Design review of a minibinder against a Methanothermobacter nucleotidyltransferase

The target is a nucleotidyltransferase from Methanothermobacter, possibly a single domain of it: MRILTTPMCEGILRIAGVIGYHVTRKPEDEDADILFVLSETPVSGAVKLKLNTFPQIREAIGTVFRTVQEVDPASLRHSSVDEIDFEVCSPWWHDPAGLREMNSKIKVRVYSDFLREIVEDMGFTIVDLNEDFTVCPDYMELDCIRVPSHRNLPVDPVKRALFRYMYLERKLCTKL

The starting design is a 65-residue minibinder: MYNKKTVKEIKKLLKKNMEGEATKEFIDSLSAKELKRFAKAFLKDLRTFNKKDAKKLEKLLKKLD

The predicted pose of the binder on its target:
């Protein structure tokens, strides 16, 4: 069984408990029985993962576990999804409803789909007019809160999400 | 209010375990209160790939309390 992934997805396989995977920077050039890549990767026949938000990361971990379990359960260190430590996906979840309620009072204009997903998960109200803040990715030359893109951040999806959420919390919330 | 040596040690440990210039600049800019919050969240992830540094970070965080 040849399980292949990329550096940006490797952390998901690690958390899911996949054993013996191979990491490549060029997934299009190698054969695999199972290939995990980011959803925007232009490769056919791969399992596509969205890793921008903590809920997406949690769902991706479950997808990786289920996919490998169906084909080769011997490649998993866990016999059940219940053995996976999902705590890493929930650094703020001890009162997520309260946090989201407070954030909903803050109006944010958002440039880009990935930032929109994060801002929505944090509970901010997305608007086109009368915003309290405007956010964009750092590769856009706009006068706004520029969120660092993947080039300047860790390749690991949990670290990258933690940074973006904490960065946005610091920039958008006055309660820190 | 917070021990400056402990804050500096936590920042150093986080930067050792997180790559990327934007991340390092962000960590350097954090107040002690912000750093404690960030480091507690990071500790959960750190335990999965560097248990030695996770134990060290946990001890340092207790000194901030």
């Amino acid at each position: 069984m040849r399980i292949l992934t990329t550096p940006m997805c490797e952390g998901i396989l690690r958390i899911a408990g996949v054993i013996g995977y191979h990491v490549t920077r060029k997934p299009e050039d190698e054969d695999a029985d199972i290939l995990f890549v980011l959803s925007e990767t232009p490769v056919s026949g791969a399992v596509k993962l969205k890793l921008n938000t903590f809920p997406q990361i949690r769902e991706a971990i479950g997808t990786v576990f289920r996919t490998v379990q169906e084909v080769d359960p011997a490649s998993l260190r866990h016999s059940s999804v219940d053995e996976i430590d999902f705590e890493v996906c929930s650094p703020w979840w001890h009162d997520p409803a309260g946090l989201r309620e407070m954030n909903s009072k803050i109006k944010v204009r958002v440039y880009s789909d990935f930032l929109r997903e994060i801002v929505e998960d944090m509970g901010f109200t997305i608007v086109d007019l009368n915003e309290d803040f405007t956010v964009c990715p750092d590769y856009m030359e706009l006068d706004c809160i520029r969120v660092p893109s993947h080039r300047n951040l860790p390749v690991d999806p949990v670290k990258r999400a933690l940074f973006r959420y904490m960065y946005l919390e610091r920039k958008l919330c006055t309660k820190l | 209010m917070y021990n400056k040596k402990t804050v500096k040690e936590i920042k150093k440990l986080l930067k050792k375990n997180m790559e990327g210039e934007a991340t390092k600049e962000f960590i350097d800019s954090l107040s002690a209160k912000e750093l404690k919050r960030f480091a507690k969240a990071f500790l959960k992830d750190l335990r999965t790939f560097n248990k030695k540094d996770a134990k060290k970070l946990e001890k340092l965080l207790k000194k901030l309390d």

All structures and binding effects described here are computed, not measured.

The first mutant carries F42Y in the binder's third helix, where F42 rests against target K159 and L162. Taken alone, this variant may well bind less tightly, by prediction, than the starting design, which remains the running best. Y42 keeps the same partners, and binder A41 and K44 even gain target P91, so the contacts do not explain the loss. The added hydroxyl may be costly to bury.

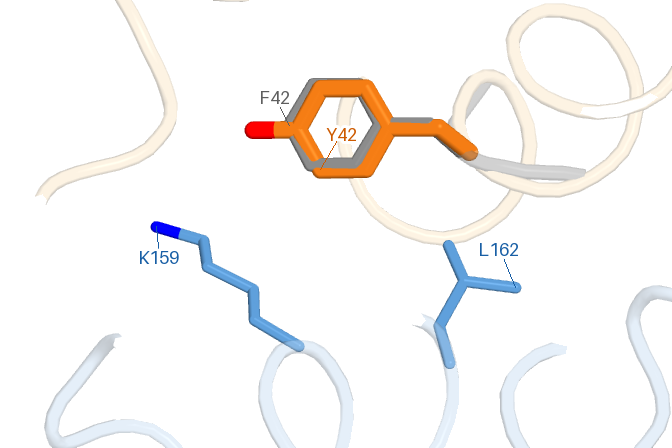
F42Y beside target K159 and L162, with the old side chain gray, the new one orange and target residues blue. Dashes in these pictures mark polar contacts in a single prediction; the discussion ignores those that don't recur across predictions.

F26I and F38M replace two binder rings: F26 lies against target F163, M166, Y167 and R170, and F38 against L162 and M166. Relative to the running best, the pair makes the predicted interaction far weaker. No reliable bound arrangement emerges. The rings probably cover this largely hydrophobic surface better than their replacements, though neither edit can be blamed separately.

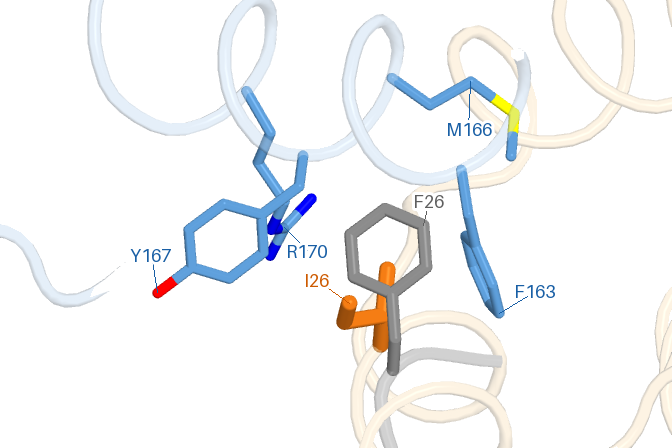
F26I with target F163, M166, Y167 and R170.

E19L, F38A and F49Y come together. Binder E19, in a loop, touches target P154 and hydrogen-bonds to the V155 backbone, while F38 covers target L162 and M166 and F49 meets target K159. Given these edits, the variant is expected to fall far short of the running best in binding. Its placement is uncertain. Stripping F38 down to a methyl group plausibly leaves a hollow, but the other edits may contribute.

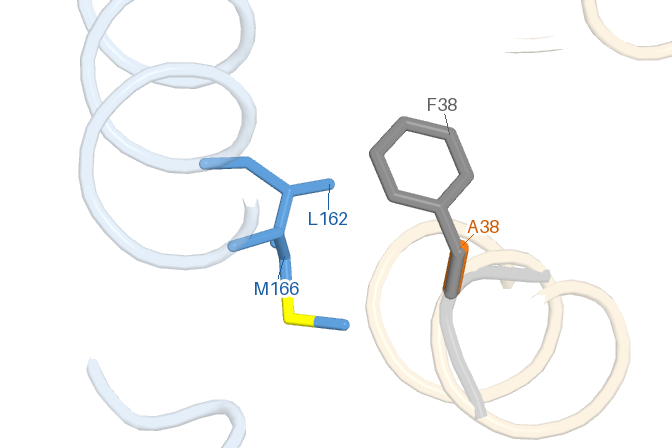
F38A, overlaid on the earlier design's pose, with target L162 and M166.

L14A changes a first-helix binder residue with no lasting target contact, and E19D shortens the loop acid beside target P154 and V155. The pair, compared with the running best, is predicted to enhance affinity, and both edits are carried forward. D19 keeps the glutamate's contacts and A14 adds none, so the interface offers no clear explanation.

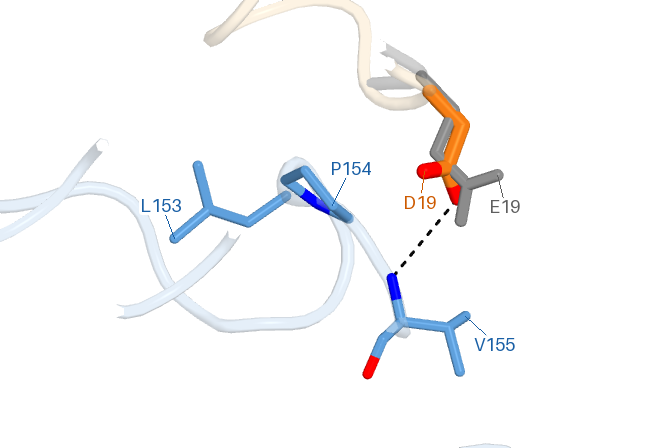
E19D beside target L153, P154 and V155.

D19W replaces that loop acid, and E34W replaces the binder's salt-bridge partner for target R170. In the prediction, this variant may well bind far less tightly than the running best. It has no dependable position on the target. The bulky indoles, the lost charges or both could be responsible.

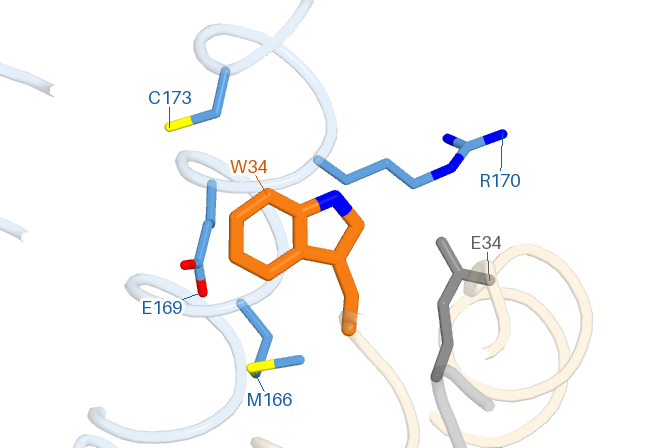
E34W with target M166, E169, R170 and C173.

The next mutant combines L30R, D45M and T48D. Binder L30 grazes target R170. D45 touches target V158 and pairs with K159, close to the like-charged D156, while T48 hydrogen-bonds to target R14 and touches I15. Relative to the running best, the edits make the modelled interaction much weaker. M45 lies against target V158, K159 and L162, and D48 pairs with target R14 and meets V88. However, R30 puts a positive charge beside target R170, and binder S29 and D19 lose their hydrogen bonds to the target. Charge repulsion is a likely contributor.

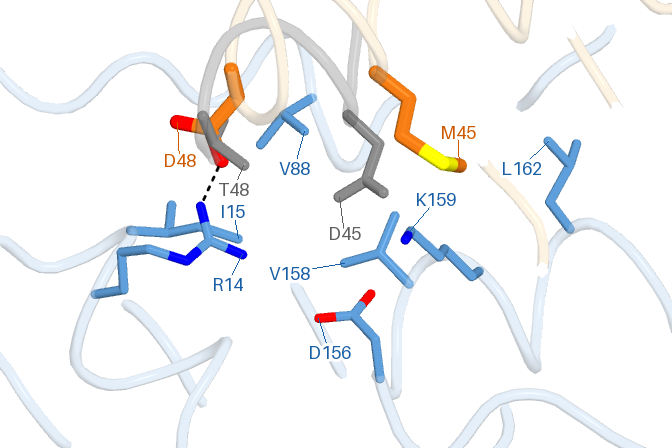
D45M and T48D among target R14, I15, V88, V158, K159 and L162.

R37Y replaces a third-helix arginine that touches target W92 and forms a salt bridge with E169. Given this edit, the variant is expected to fall short of the running best in binding. Y37 hydrogen-bonds to target E169 and reaches H94, M166 and L176, but binder A41 loses target L162. The ring may gain its new neighbors by unseating the helix a little.

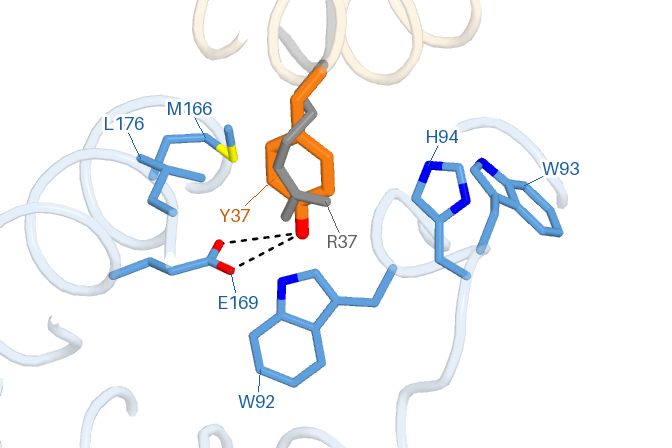
R37Y with target W92, H94, M166, E169 and L176.

D19N, E34D and D45E are conservative edits at the binder's contacts with target P154 and V155, with R170, and with V158 and K159, respectively. Compared with the running best, they are predicted to reduce affinity sharply. No trustworthy complex results, so the cause is unclear, though the reach and charge of these acids may matter.

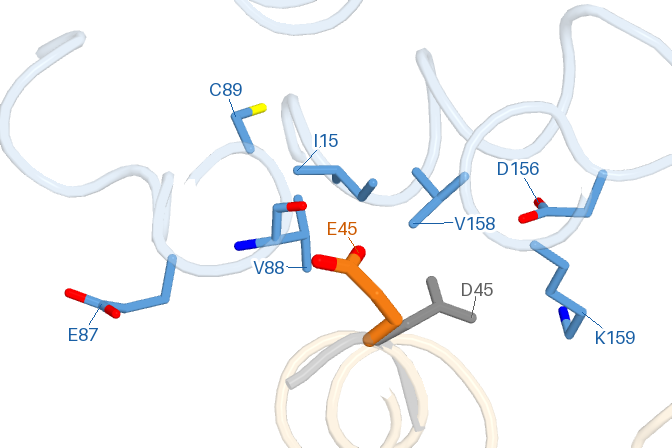
D45E, overlaid on the earlier design's pose, near target V88, D156, V158 and K159.

F42L trades the binder ring against target K159 and L162 for a smaller, branched side chain. Taken alone, the variant may well bind more tightly than the running best, according to the computation, and the edit is kept. L42 retains target K159. Elsewhere, binder M18 gains target P154, T23 gains target L153, and F49 trades target K159 for G11. Less bulk here may let the surrounding interface settle.

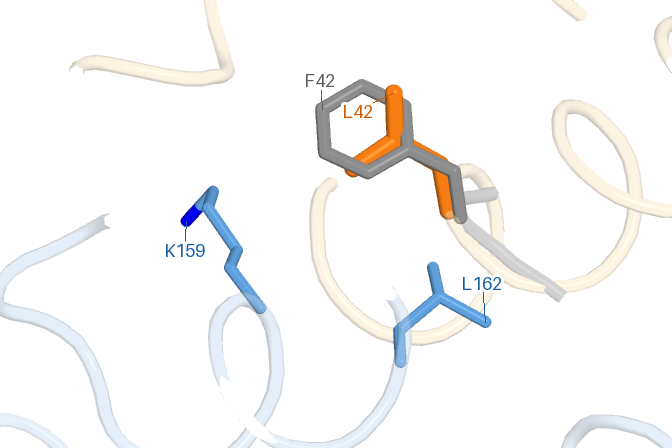
F42L beside target K159 and L162.

T23S, D45I and T48V follow. Binder T23 touches target L153, P154 and F163, D45 still pairs with target K159 near D156 and V158, and T48 meets target R14 and I15. Relative to the running best, the edits make the predicted interaction stronger, and all three are carried forward. S23 only brushes the target, but I45 fits against target V158, K159 and L162, and V48 against I15, D85 and V88. Binder N17, E21 and F49 gain backbone hydrogen bonds, and L42 now rests on target L162 instead of K159. Nonpolar packing without an acid beside target D156 probably helps. M45 made the same contacts as I45, which suggests that its companion edits caused that earlier loss.

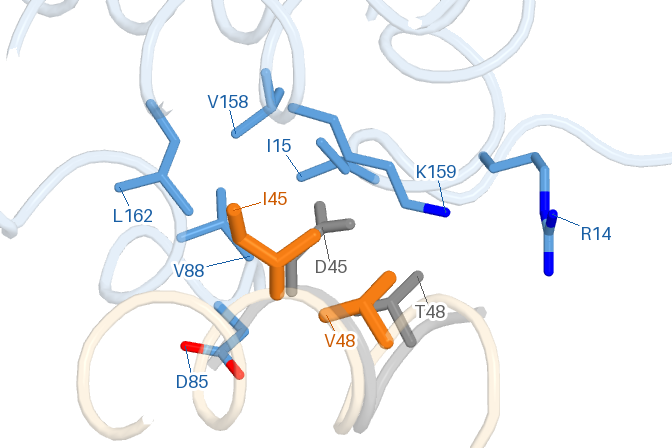
D45I and T48V among target I15, D85, V88, V158, K159 and L162.

M18E and D19I alter the binder loop, where M18 lies against target P154 and K159 and D19 hydrogen-bonds to the target's V155 backbone. Given these edits, binding is expected to fall well below that of the running best. E18 hardly reaches the methionine's partners, and I19 touches target P154 and V155 without the hydrogen bond. The loop seems to prefer its nonpolar and acidic residues in their original order.

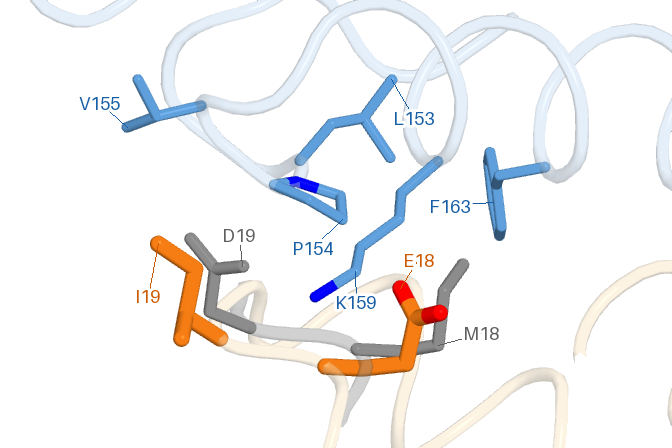
M18E and D19I with target L153, P154, V155, K159 and F163.

F49M replaces a binder ring that now contacts target G11, R14, I15 and D156. Compared with the running best, it is predicted to leave affinity about the same, and F49 stays. M49 loses target D156 but keeps the rest, including a backbone hydrogen bond to R14, so a flexible hydrophobic chain appears sufficient.

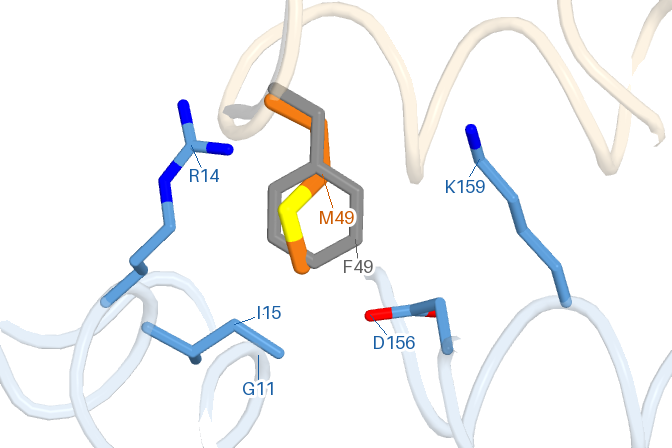
F49M with target G11, R14, I15, D156 and K159.

F38D and L42K introduce charges where binder F38 covers target L162 and M166 and L42 also meets L162. As modelled, the variant may well bind less tightly than the running best. Both new side chains make only faint contact, and binder V48 loses target V88. Charged groups are probably poor partners for this nonpolar patch.

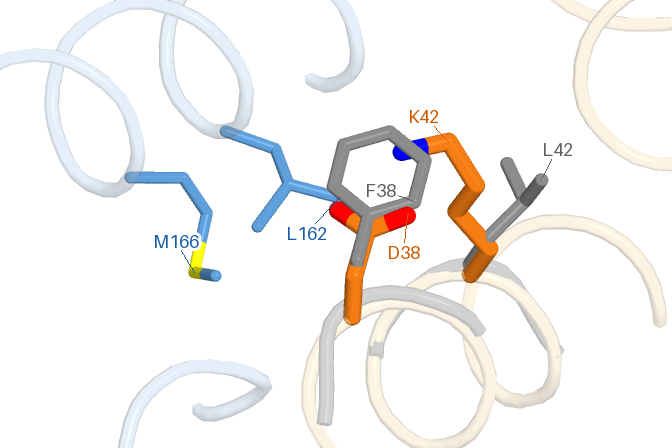
F38D and L42K beside target L162 and M166.

L42Y, I45W and V48N run along the binder's third helix. L42 touches target L162, I45 spans target V158, K159 and L162, and V48 meets target I15, D85 and V88. Relative to the running best, the edits make the computed interaction weaker. Y42 adds target K159, and W45 and N48 hydrogen-bond to target D156 and D85, respectively. Yet W45 gives up target L162, and N48 loses the valine's packing. The new bonds may not repay those losses, and tyrosine at 42 was already unfavorable alone.

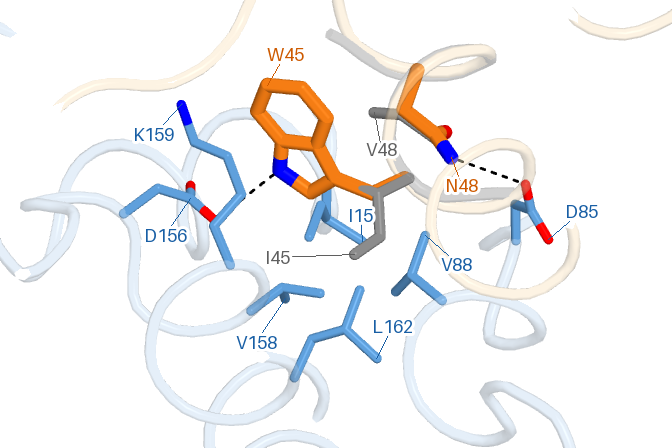
I45W and V48N among target I15, D85, V88, D156, V158, K159 and L162.

A41F enlarges a small binder residue facing target P91 and L162. Given this edit, the variant is expected to roughly equal the running best in binding, and it is not adopted. F41 adds target W92 and M166 to those partners. There seems to be room for a ring, but little reward for it.

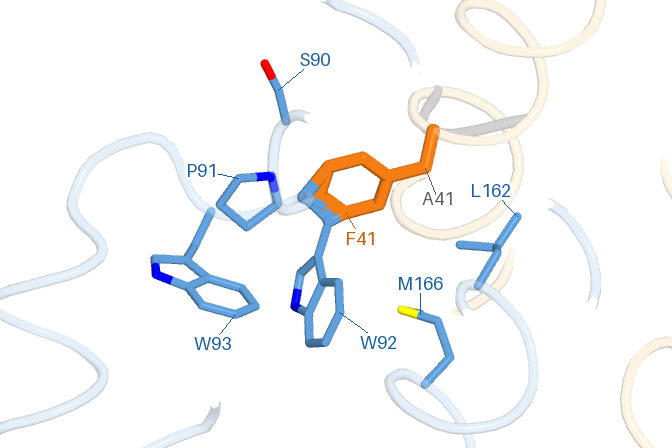
A41F with target P91, W92, L162 and M166.

N3S, M18F and L42F arrive together. Binder N3 has no persistent target contact, M18 touches target P154 and K159, and L42 touches target L162. Compared with the running best, the set is predicted to reduce affinity. F18 extends to target L162 and F163, F42 scarcely meets L162, and binder F49 loses its hydrogen bond to target R14. Undoing the favorable F42L is a plausible cause, and the new rings may also compete for space.

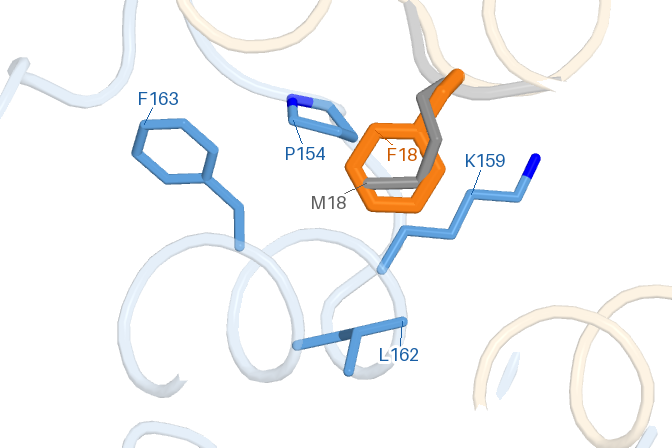
M18F with target P154, K159, L162 and F163.

D19E lengthens the binder acid at target P154 and V155, while R37A removes the salt bridge to target E169. By prediction, the variant may well bind about as tightly as the running best, which is retained. E19 only skims the target loop, without the hydrogen bond, and A37 just reaches target M166. The salt bridge therefore looks dispensable, suggesting that R37Y suffered from the added ring more than the lost charge.

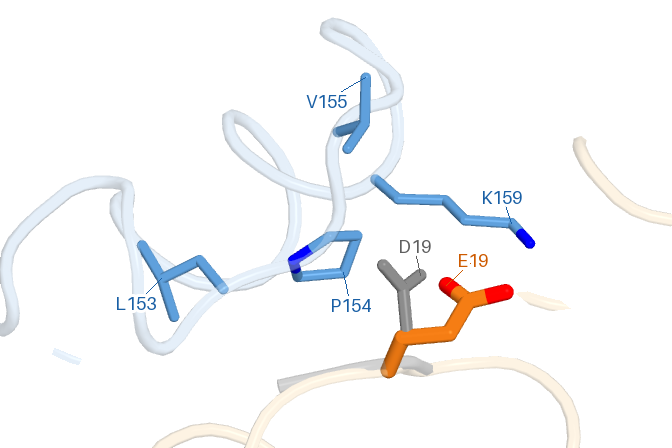
D19E beside target L153, P154, V155 and K159.

V48W puts an indole where the binder's valine sits against target I15, D85 and V88. Relative to the running best, it makes the predicted interaction weaker. W48 trades target V88 for R14, while binder F49 loses its hydrogen bond to target R14 and its contact with I15. The large ring probably displaces its neighbor.

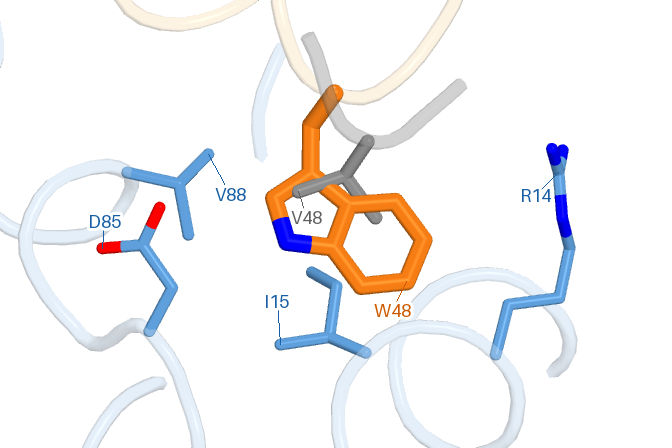
V48W with target R14, I15, D85 and V88.

The best design overall carries L14A, E19D, T23S, F42L, D45I and T48V. Its interface is modelled with confidence, and it is predicted to bind far better than the starting design: MYNKKTVKEIKKLAKKNMDGEASKEFIDSLSAKELKRFAKALLKILRVFNKKDAKKLEKLLKKLD

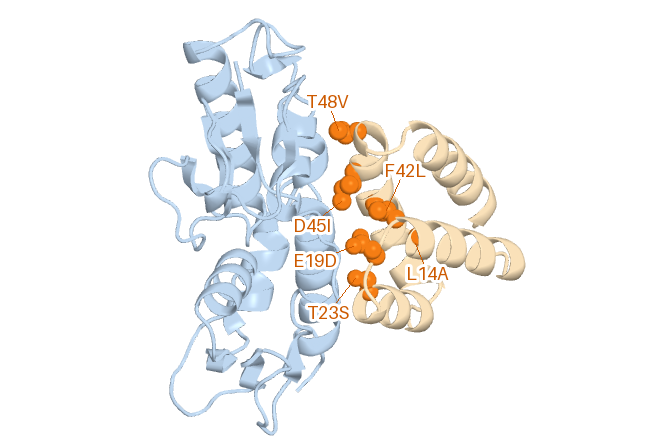
The final complex, with the target pale blue, the binder pale orange and side chains changed from the start as orange spheres.

The predictions favor a binder that covers the target's V158 to Y167 stretch with nonpolar side chains: phenylalanine at 26 and 38, leucine at 42 and isoleucine at 45. Near target I15, they favor a compact valine at binder position 48 beside phenylalanine or methionine at 49. In the binder loop they favor methionine at 18 and an acid at 19 against target P154 and V155, while binder S29 and E34 supply polar partners for target R170. Binder position 41 accepts alanine or phenylalanine, and 37 appears not to need its charge.

The predictions argue against aromatic rings at binder position 42, tyrosine at 37 and tryptophan at 48, each supported by single edits. With less certainty, because the evidence comes from combined edits, they also argue against removing the rings at 26 and 38, burying charges against target L162 and M166, and placing a positive charge beside target R170.